Client: Which surface does this nanobody cover on its target, the REDY-like protein HapK?

Target: MPKEIILYNLKDAVTDEEYQRYCADKKGPLIKSLPSCNDFTLVRITGSQKGEIPYAYVGIVDVTSIEDWKRDASSEPFQGFLKEWIPMVKDFHILMGSEVYGR

Starting nanobody: QVQLQESGGGLVQAGGSLRLSCAASGSTANAYLVGWYRQAPGKQRELVAAIIDSVITLYANSVKGRFTISRDNAANTVYLQMNSLKPEDTAVYYCNVETSDSRGRDIDYWGQGTQVTVSS

Structure prediction before any mutation:
């Protein structure tokens, strides 16, 4: 099962409370509504064995295929979401992977 | 360290075209956003177009269908093709690269800007 994994931080002016409210109201519902989205998990990292947390958030999307996801990412709803999301985040990396163990 | 140099601005009649270039010195391979912003006199700087983590393109509604952002990794250069220009597109256009240092801290690099003036 292909997965899209997004690691990122919030821009300095954005609080976790503000961002998590945005995720509950806007980002989460949008991502789950995408045809290519089989599942979406968003994690706030709360600790690190080394002390410093290099990325505060991890998003994990189970996608139907990379091609399907690229099509959804070009859609008008996703473009509208990006215009809201990009000003709030920084340091993001988009990673593609395949599940090797899980359900 | 990344240094950005814009070129391609100038005066053009409405309906015309310009191609902006932004040459980067230094690696932009770790950039999570490369893009173009513009600022007209008395207005706030606004995003025009961006390439997000080399995967997704984003455009301001006002330029969608007229402007095209592209990137040449071999030349380490970002382009903005601007077609069907309108007087409202008159602004200083800035190249922007957002990346992280070795510790993951956000670093914004900006060019000095290039003036685009569209006459009616």

Consultant: It covers a helical stretch, a loop and the neighboring strand, with hydrophobic side chains bordered by lysines. Structures and binding effects here are computational predictions, with no experimental measurements behind them. Numbering runs sequentially along each chain, without an antibody scheme. Edits are always in the binder, and the contact partners I name belong to the target. The reference is the best design so far.

Client: What does Leu58Tyr/Asp106Tyr do? In CDR2, Leu58 lies against the target's Gln79, Leu82 and Lys83; in CDR3, Asp106 touches Lys90.

Consultant: It is expected to enhance affinity greatly and becomes the reference. Tyr58 keeps the same partners, while Tyr106 reaches Lys11 as well as Lys90. Aromatic rings may offer broad support to the lysines' hydrocarbon stems, though neither edit can be credited alone.

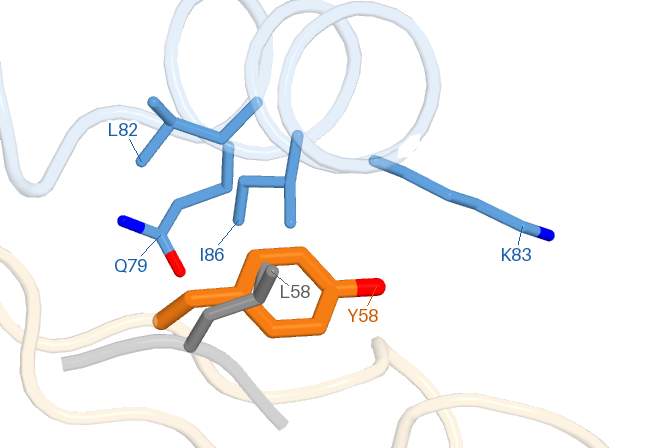
Leu58Tyr beside the target's Gln79, Leu82 and Lys83, with the old side chain gray, the new one orange and target residues blue. These views use one predicted model apiece and draw its polar contacts as dashes; some don't hold up in repeat predictions, and the text doesn't count them.

Client: And Tyr32Trp/Ile56Tyr? Tyr32 in CDR1 covers the target's Lys90, Asp91 and Phe92, hydrogen-bonding to the Asp91 backbone. Ile56 in CDR2 touches Phe78 and Ile94.

Consultant: This variant scores far above the reference and replaces it. Trp32 covers the same residues without that bond. Tyr56 adds contacts with Ala73 and Leu82 and hydrogen-bonds to Glu4 and Trp69. Its ring and hydroxyl plausibly suit a greasy pocket with a polar edge.

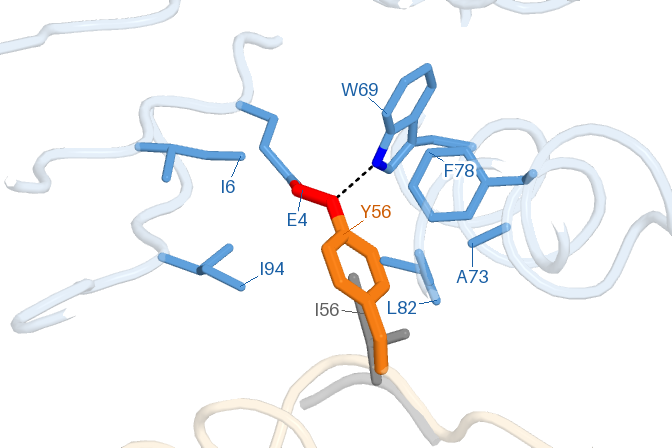
Ile56Tyr with the target's Glu4, Trp69, Phe78 and Ile94.

Client: What about Tyr56His/Tyr58Phe, changing the tyrosine in that pocket and the one against the target's Gln79, Leu82 and Lys83?

Consultant: It scores about level, so the reference stays. His56 still bonds to Glu4 and touches Trp69 but loses the other pocket contacts, while Phe58 keeps its partners. The hydroxyl at 58 looks dispensable.

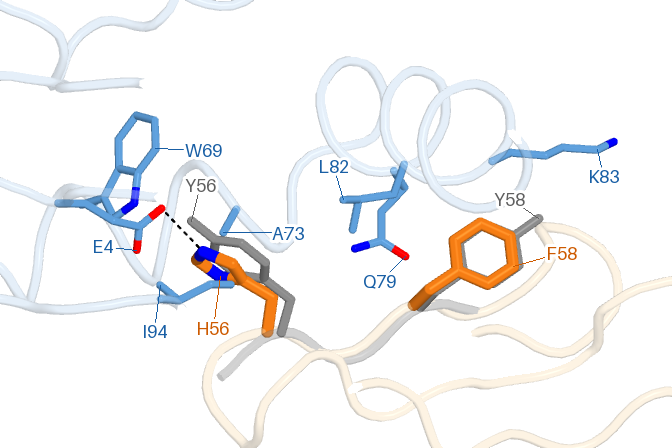
Tyr56His/Tyr58Phe with the target's Glu4, Trp69, Gln79 and Lys83.

Client: Ile52 in CDR2 touches the target's Leu82, Ile86 and Phe92, and Tyr58 lies along the helix. How does Ile52Phe/Tyr58Asp fare?

Consultant: A much weaker binder is expected, and no reliable complex emerges. Phenylalanine may crowd its site, or aspartate may sit poorly against Leu82.

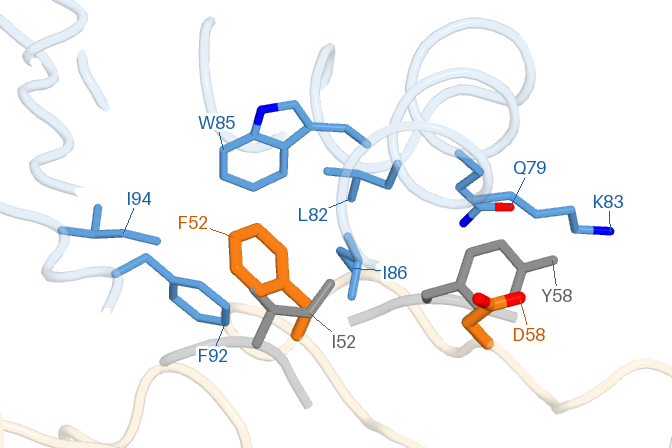
Ile52Phe/Tyr58Asp with the target's Leu82, Lys83, Ile86 and Phe92.

Client: Take Asp53Thr/Tyr56Asn. Asp53 in CDR2 touches the target's Phe92, His93 and Ile94, bonding to the Ile94 backbone, while Tyr56 fills its pocket.

Consultant: That is expected to reduce affinity sharply. The placement is too uncertain to read contacts, but losing the aspartate's bond, the ring or both could explain it.

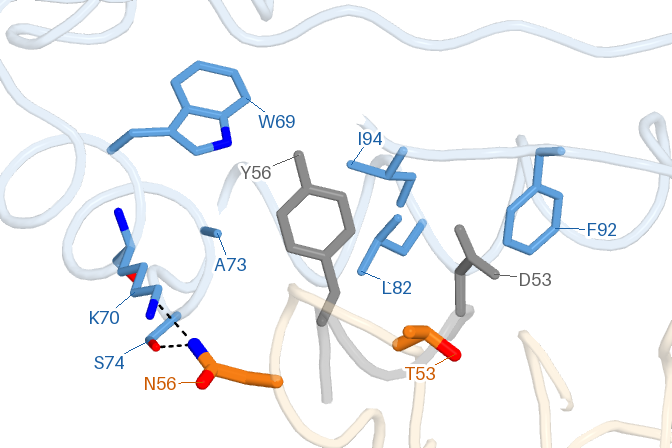
Asp53Thr/Tyr56Asn with the target's Trp69, Ala73, Phe92 and Ile94.

Client: What of Ile52Leu alone, at the contact with the target's Leu82, Ile86 and Phe92?

Consultant: It is expected to be a stronger binder and is carried forward. Leu52 trades Leu82 for Trp85, and the binder's Leu33 regains a contact with Phe92. The volume is unchanged, so branching farther from the backbone probably fits this hydrophobic patch better.

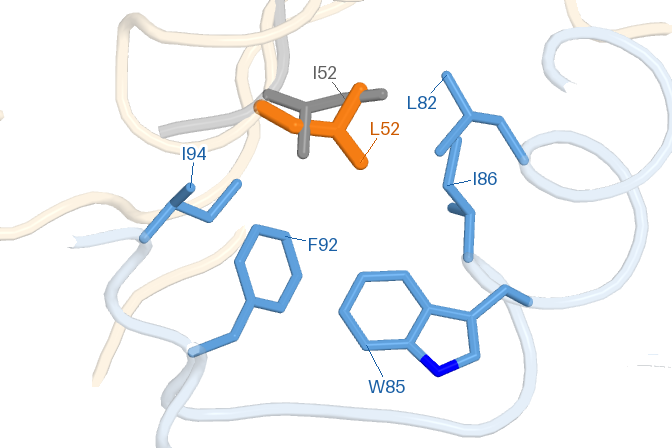
Ile52Leu with the target's Leu82, Trp85, Ile86 and Phe92.

Client: And Leu52Val/Val55Tyr? Leu52 now meets the target's Trp85, Ile86 and Phe92; Val55 in CDR2 touches Ile94.

Consultant: It scores below the reference. Tyr55 bonds to Glu4 and adds Lys70 and Met96, but Val52 no longer reaches Trp85. The added contacts may not make up for a less filled patch.

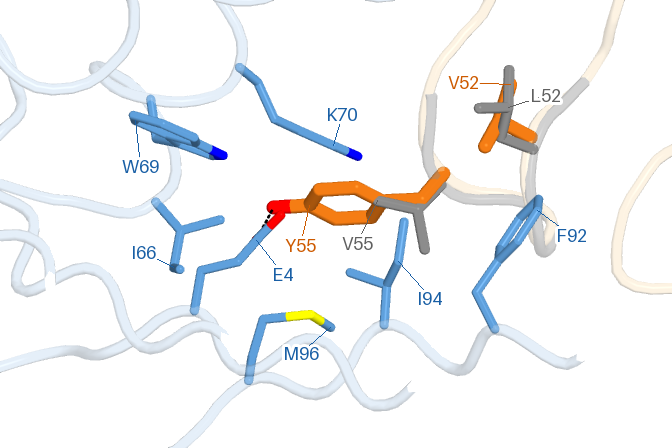
Leu52Val/Val55Tyr with the target's Glu4, Lys70, Phe92 and Met96.

Client: Thr57 in CDR2 hydrogen-bonds through its backbone to the target's Gln79. What does Thr57Asn do?

Consultant: Expected affinity is essentially unchanged, and the reference stands. Asn57 keeps the bond, presumably because it does not involve the side chain.

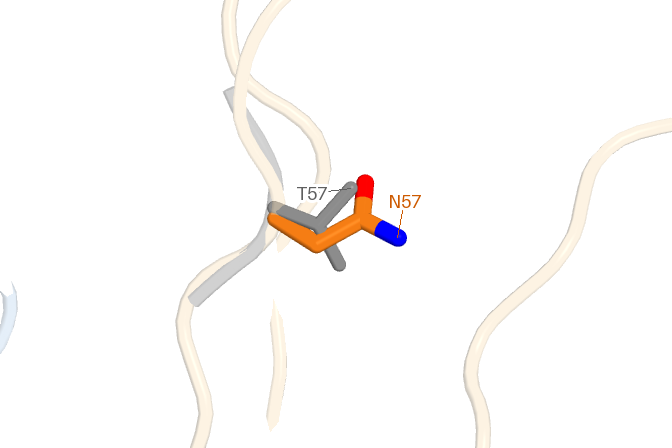
Thr57Asn, with no target residue close enough to be drawn.

Client: How about Leu52Ile/Tyr59His? Leu52 reaches the target's Trp85, and Tyr59 in CDR2 makes a backbone bond to Gln79.

Consultant: A weaker binder is expected. His59 preserves the bond, while Ile52 shifts from Trp85 back to Leu82. That reverses the earlier gain, making position 52 the likely cause.

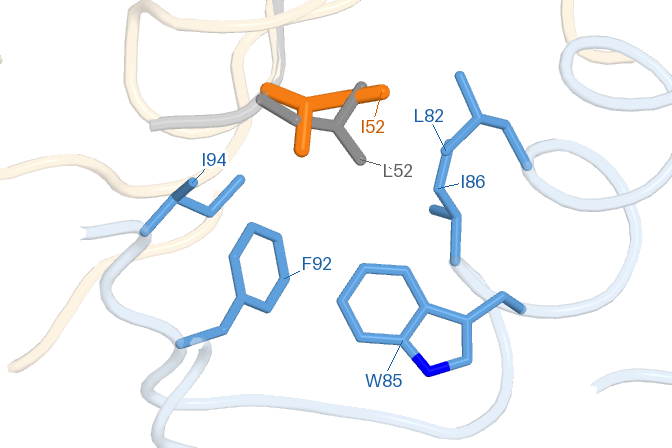
Leu52Ile with the target's Leu82, Trp85 and Ile86.

Client: In CDR3, Ser100 bonds to the target's Asp91, and Tyr106 rests on Lys11 and Lys90. What follows from Ser100Phe/Tyr106Trp?

Consultant: The pair is expected to reduce affinity. Phe100 touches Asp91 and His93 without the bond, and Trp106 leaves Lys11, covering Lys90, Asp91 and Phe92. The binder's Trp32 loses Lys90 and Asp91, suggesting that the large rings compete for one loop.

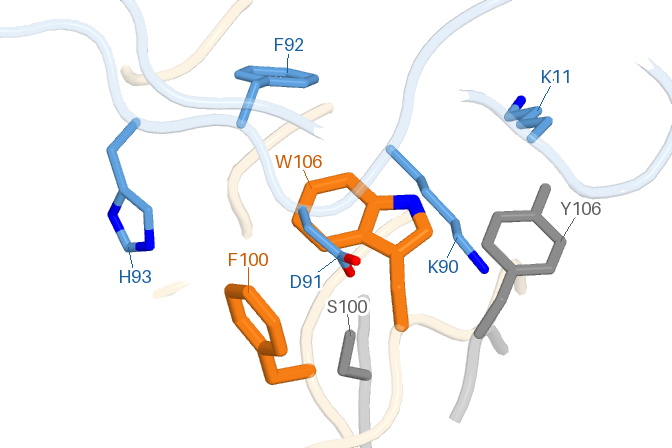
Ser100Phe/Tyr106Trp with the target's Lys11, Lys90, Asp91 and His93.

Client: Consider Leu33Val/Ser54Glu. Leu33 in CDR1 touches the target's Ile86 and Phe92; Ser54 in CDR2 has no consistent partner.

Consultant: It scores much like the reference, which stays. Val33 retains only Phe92, and Glu54 finds no steady partner either. Both positions seem to have some latitude.

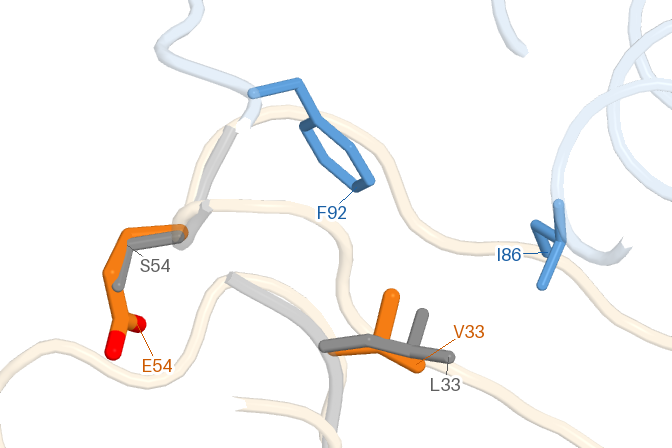
Leu33Val/Ser54Glu with the target's Ile86 and Phe92.

Client: What about Leu52Trp/Thr57Ala, changing the leucine in the hydrophobic patch and the threonine whose backbone bonds to the target's Gln79?

Consultant: It scores far below the reference, with no dependable binding arrangement. Alanine can still offer a backbone bond, so an oversized tryptophan is the likelier cause.

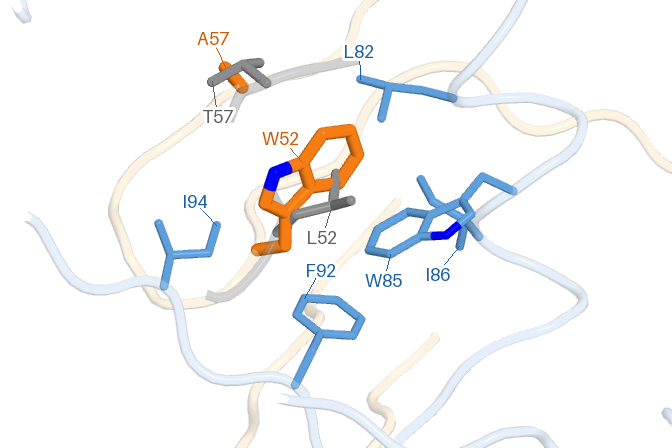
Leu52Trp/Thr57Ala with the target's Trp85, Ile86 and Phe92.

Client: And Leu33Ala/Tyr58Leu, where the old residues touch the target's Ile86 and Phe92, and Gln79, Leu82 and Lys83, respectively?

Consultant: Lower affinity is expected. Ala33 only grazes Phe92, and the binder's Leu52 loses Trp85. Leu58 keeps its partners, and the binder's Tyr59 and Asn61 gain bonds to Lys83. Thinner hydrophobic packing may outweigh those bonds.

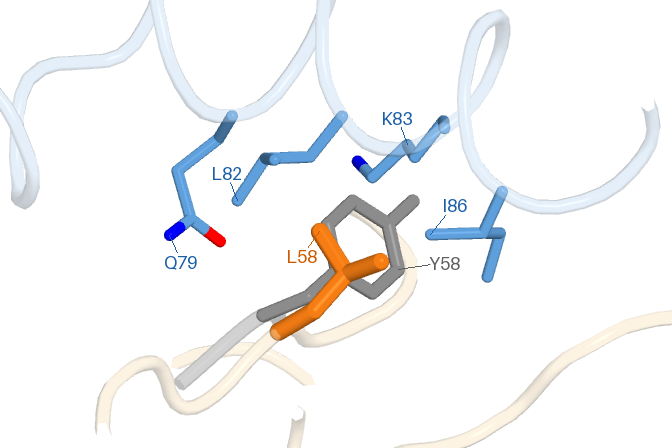
Tyr58Leu with the target's Gln79, Leu82 and Lys83.

Client: What does Tyr58Glu alone do against the target's Gln79, Leu82 and Lys83?

Consultant: It is expected to reduce affinity greatly, and the complex cannot be modelled with confidence. Despite the nearby lysine, this site apparently favors a nonpolar surface over a negative charge.

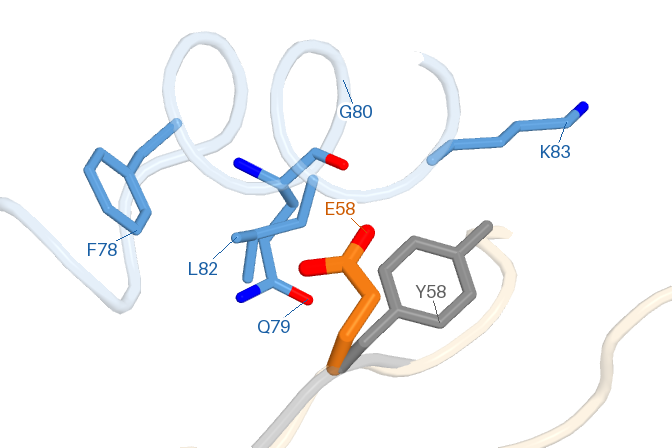
Tyr58Glu, laid onto the earlier design's pose, with the target's Gln79, Leu82 and Lys83.

Client: How does Tyr56Thr/Tyr58Leu compare? Tyr56 bonds to the target's Glu4 and Trp69, and Tyr58 lies along the helix.

Consultant: It is expected to be a far weaker binder. Thr56 loses both bonds, instead bonding to the Ala73 backbone and touching Gln79. Leu58 keeps only Leu82 and Lys83, and the binder's Leu52 loses Trp85. Without these rings, CDR2 seems to settle differently.

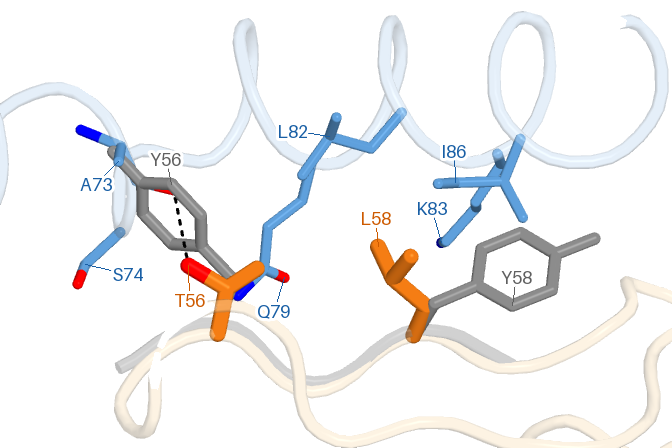
Tyr56Thr/Tyr58Leu, with the old binder laid onto the new pose, beside the target's Ala73, Gln79 and Lys83.

Client: And Tyr56Glu/Tyr58Trp, at those same pocket and helix contacts?

Consultant: That scores far below the reference and yields no trustworthy placement. Glu56 could be repelled by the target's Glu4, though the bulk of Trp58 may also contribute.

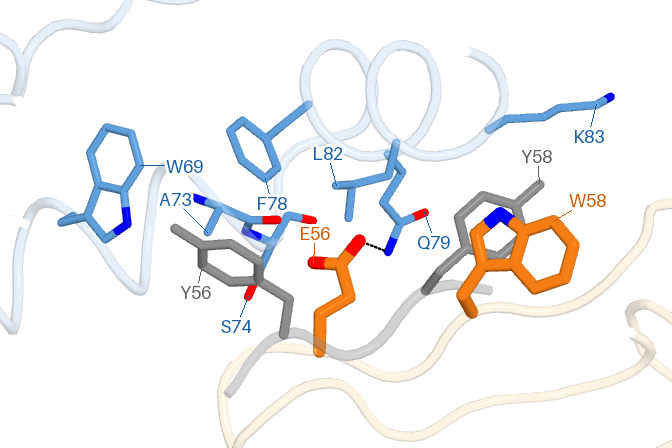
Tyr56Glu/Tyr58Trp with the target's Trp69, Phe78, Leu82 and Lys83.

Client: Leu52 meets the target's Trp85, Ile86 and Phe92, and the Tyr59 backbone bonds to Gln79. What about Leu52Gly/Tyr59Phe?

Consultant: A large loss of affinity is expected, with the binder's position left uncertain. Glycine probably leaves the patch empty and loosens the loop.

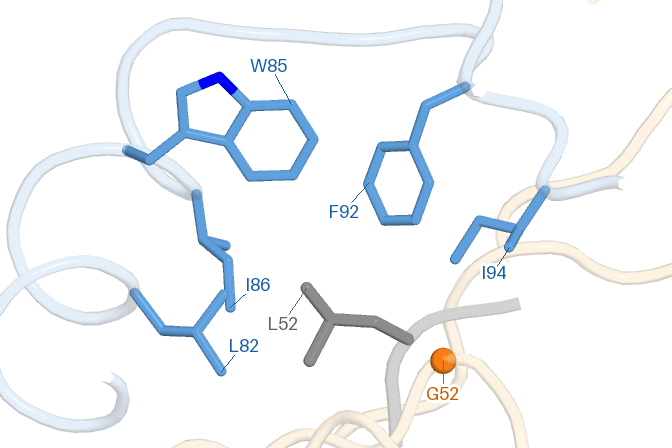
Leu52Gly with the target's Trp85, Ile86 and Phe92.

Client: What does Tyr59Ala do, given that backbone bond to the target's Gln79?

Consultant: It scores on a par with the reference, which stays. Ala59 keeps the bond, so the ring appears unnecessary. This also points to position 52 in the earlier pairs involving 59.

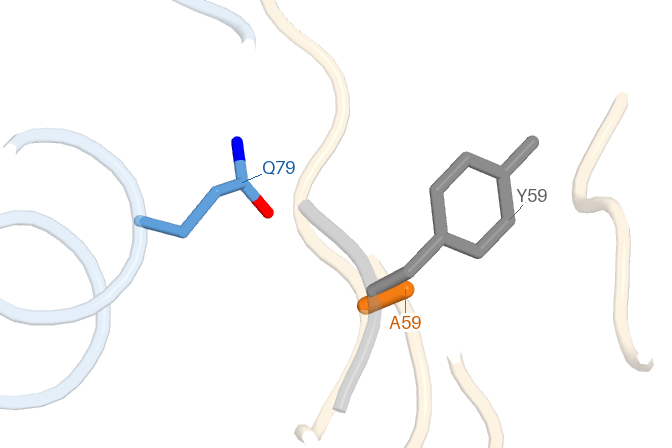
Tyr59Ala with the target's Gln79.

Client: Which design is best overall?

Consultant: The one carrying Tyr32Trp/Ile52Leu/Ile56Tyr/Leu58Tyr/Asp106Tyr. It is expected to be a much stronger binder than the start, and its interface is confidently predicted.

Final nanobody: QVQLQESGGGLVQAGGSLRLSCAASGSTANAWLVGWYRQAPGKQRELVAAILDSVYTYYANSVKGRFTISRDNAANTVYLQMNSLKPEDTAVYYCNVETSDSRGRYIDYWGQGTQVTVSS

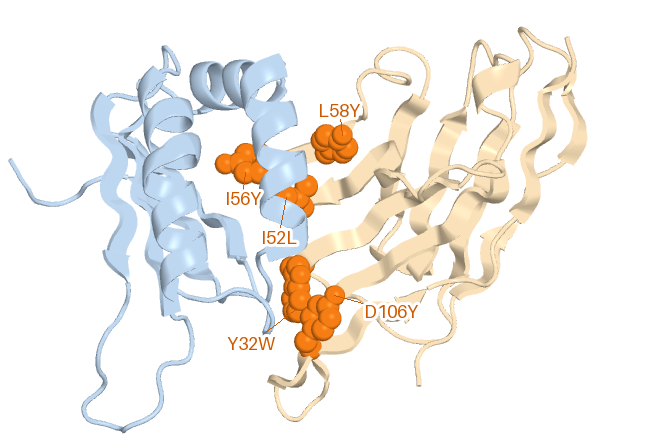
The whole final complex, with the target pale blue, the binder pale orange and side chains that differ from the start as orange spheres.

Client: What does this target want from a binder?

Consultant: The predictions favor an interface centered on CDR2. Position 52 suits leucine, reaching the target's Trp85, Ile86 and Phe92. Position 56 suits a ring that can hydrogen-bond to Glu4, and 58 suits tyrosine or phenylalanine along the helix. Binder Trp32 and Tyr106 cover the Lys90 loop, although each arrives with another edit. The best design also keeps binder Asp53 and Ser100 as hydrogen-bond partners and the Glu98 salt bridge to the target's Lys11.

Positions 57 and 59 bond through the backbone and look tolerant, as does 54, while 33 accepts leucine or valine. The predictions disfavor an acid at 58 and, on evidence from paired edits, very small or aromatic residues at 52, small polar or acidic residues at 56, and extra bulk at 100 and 106 together.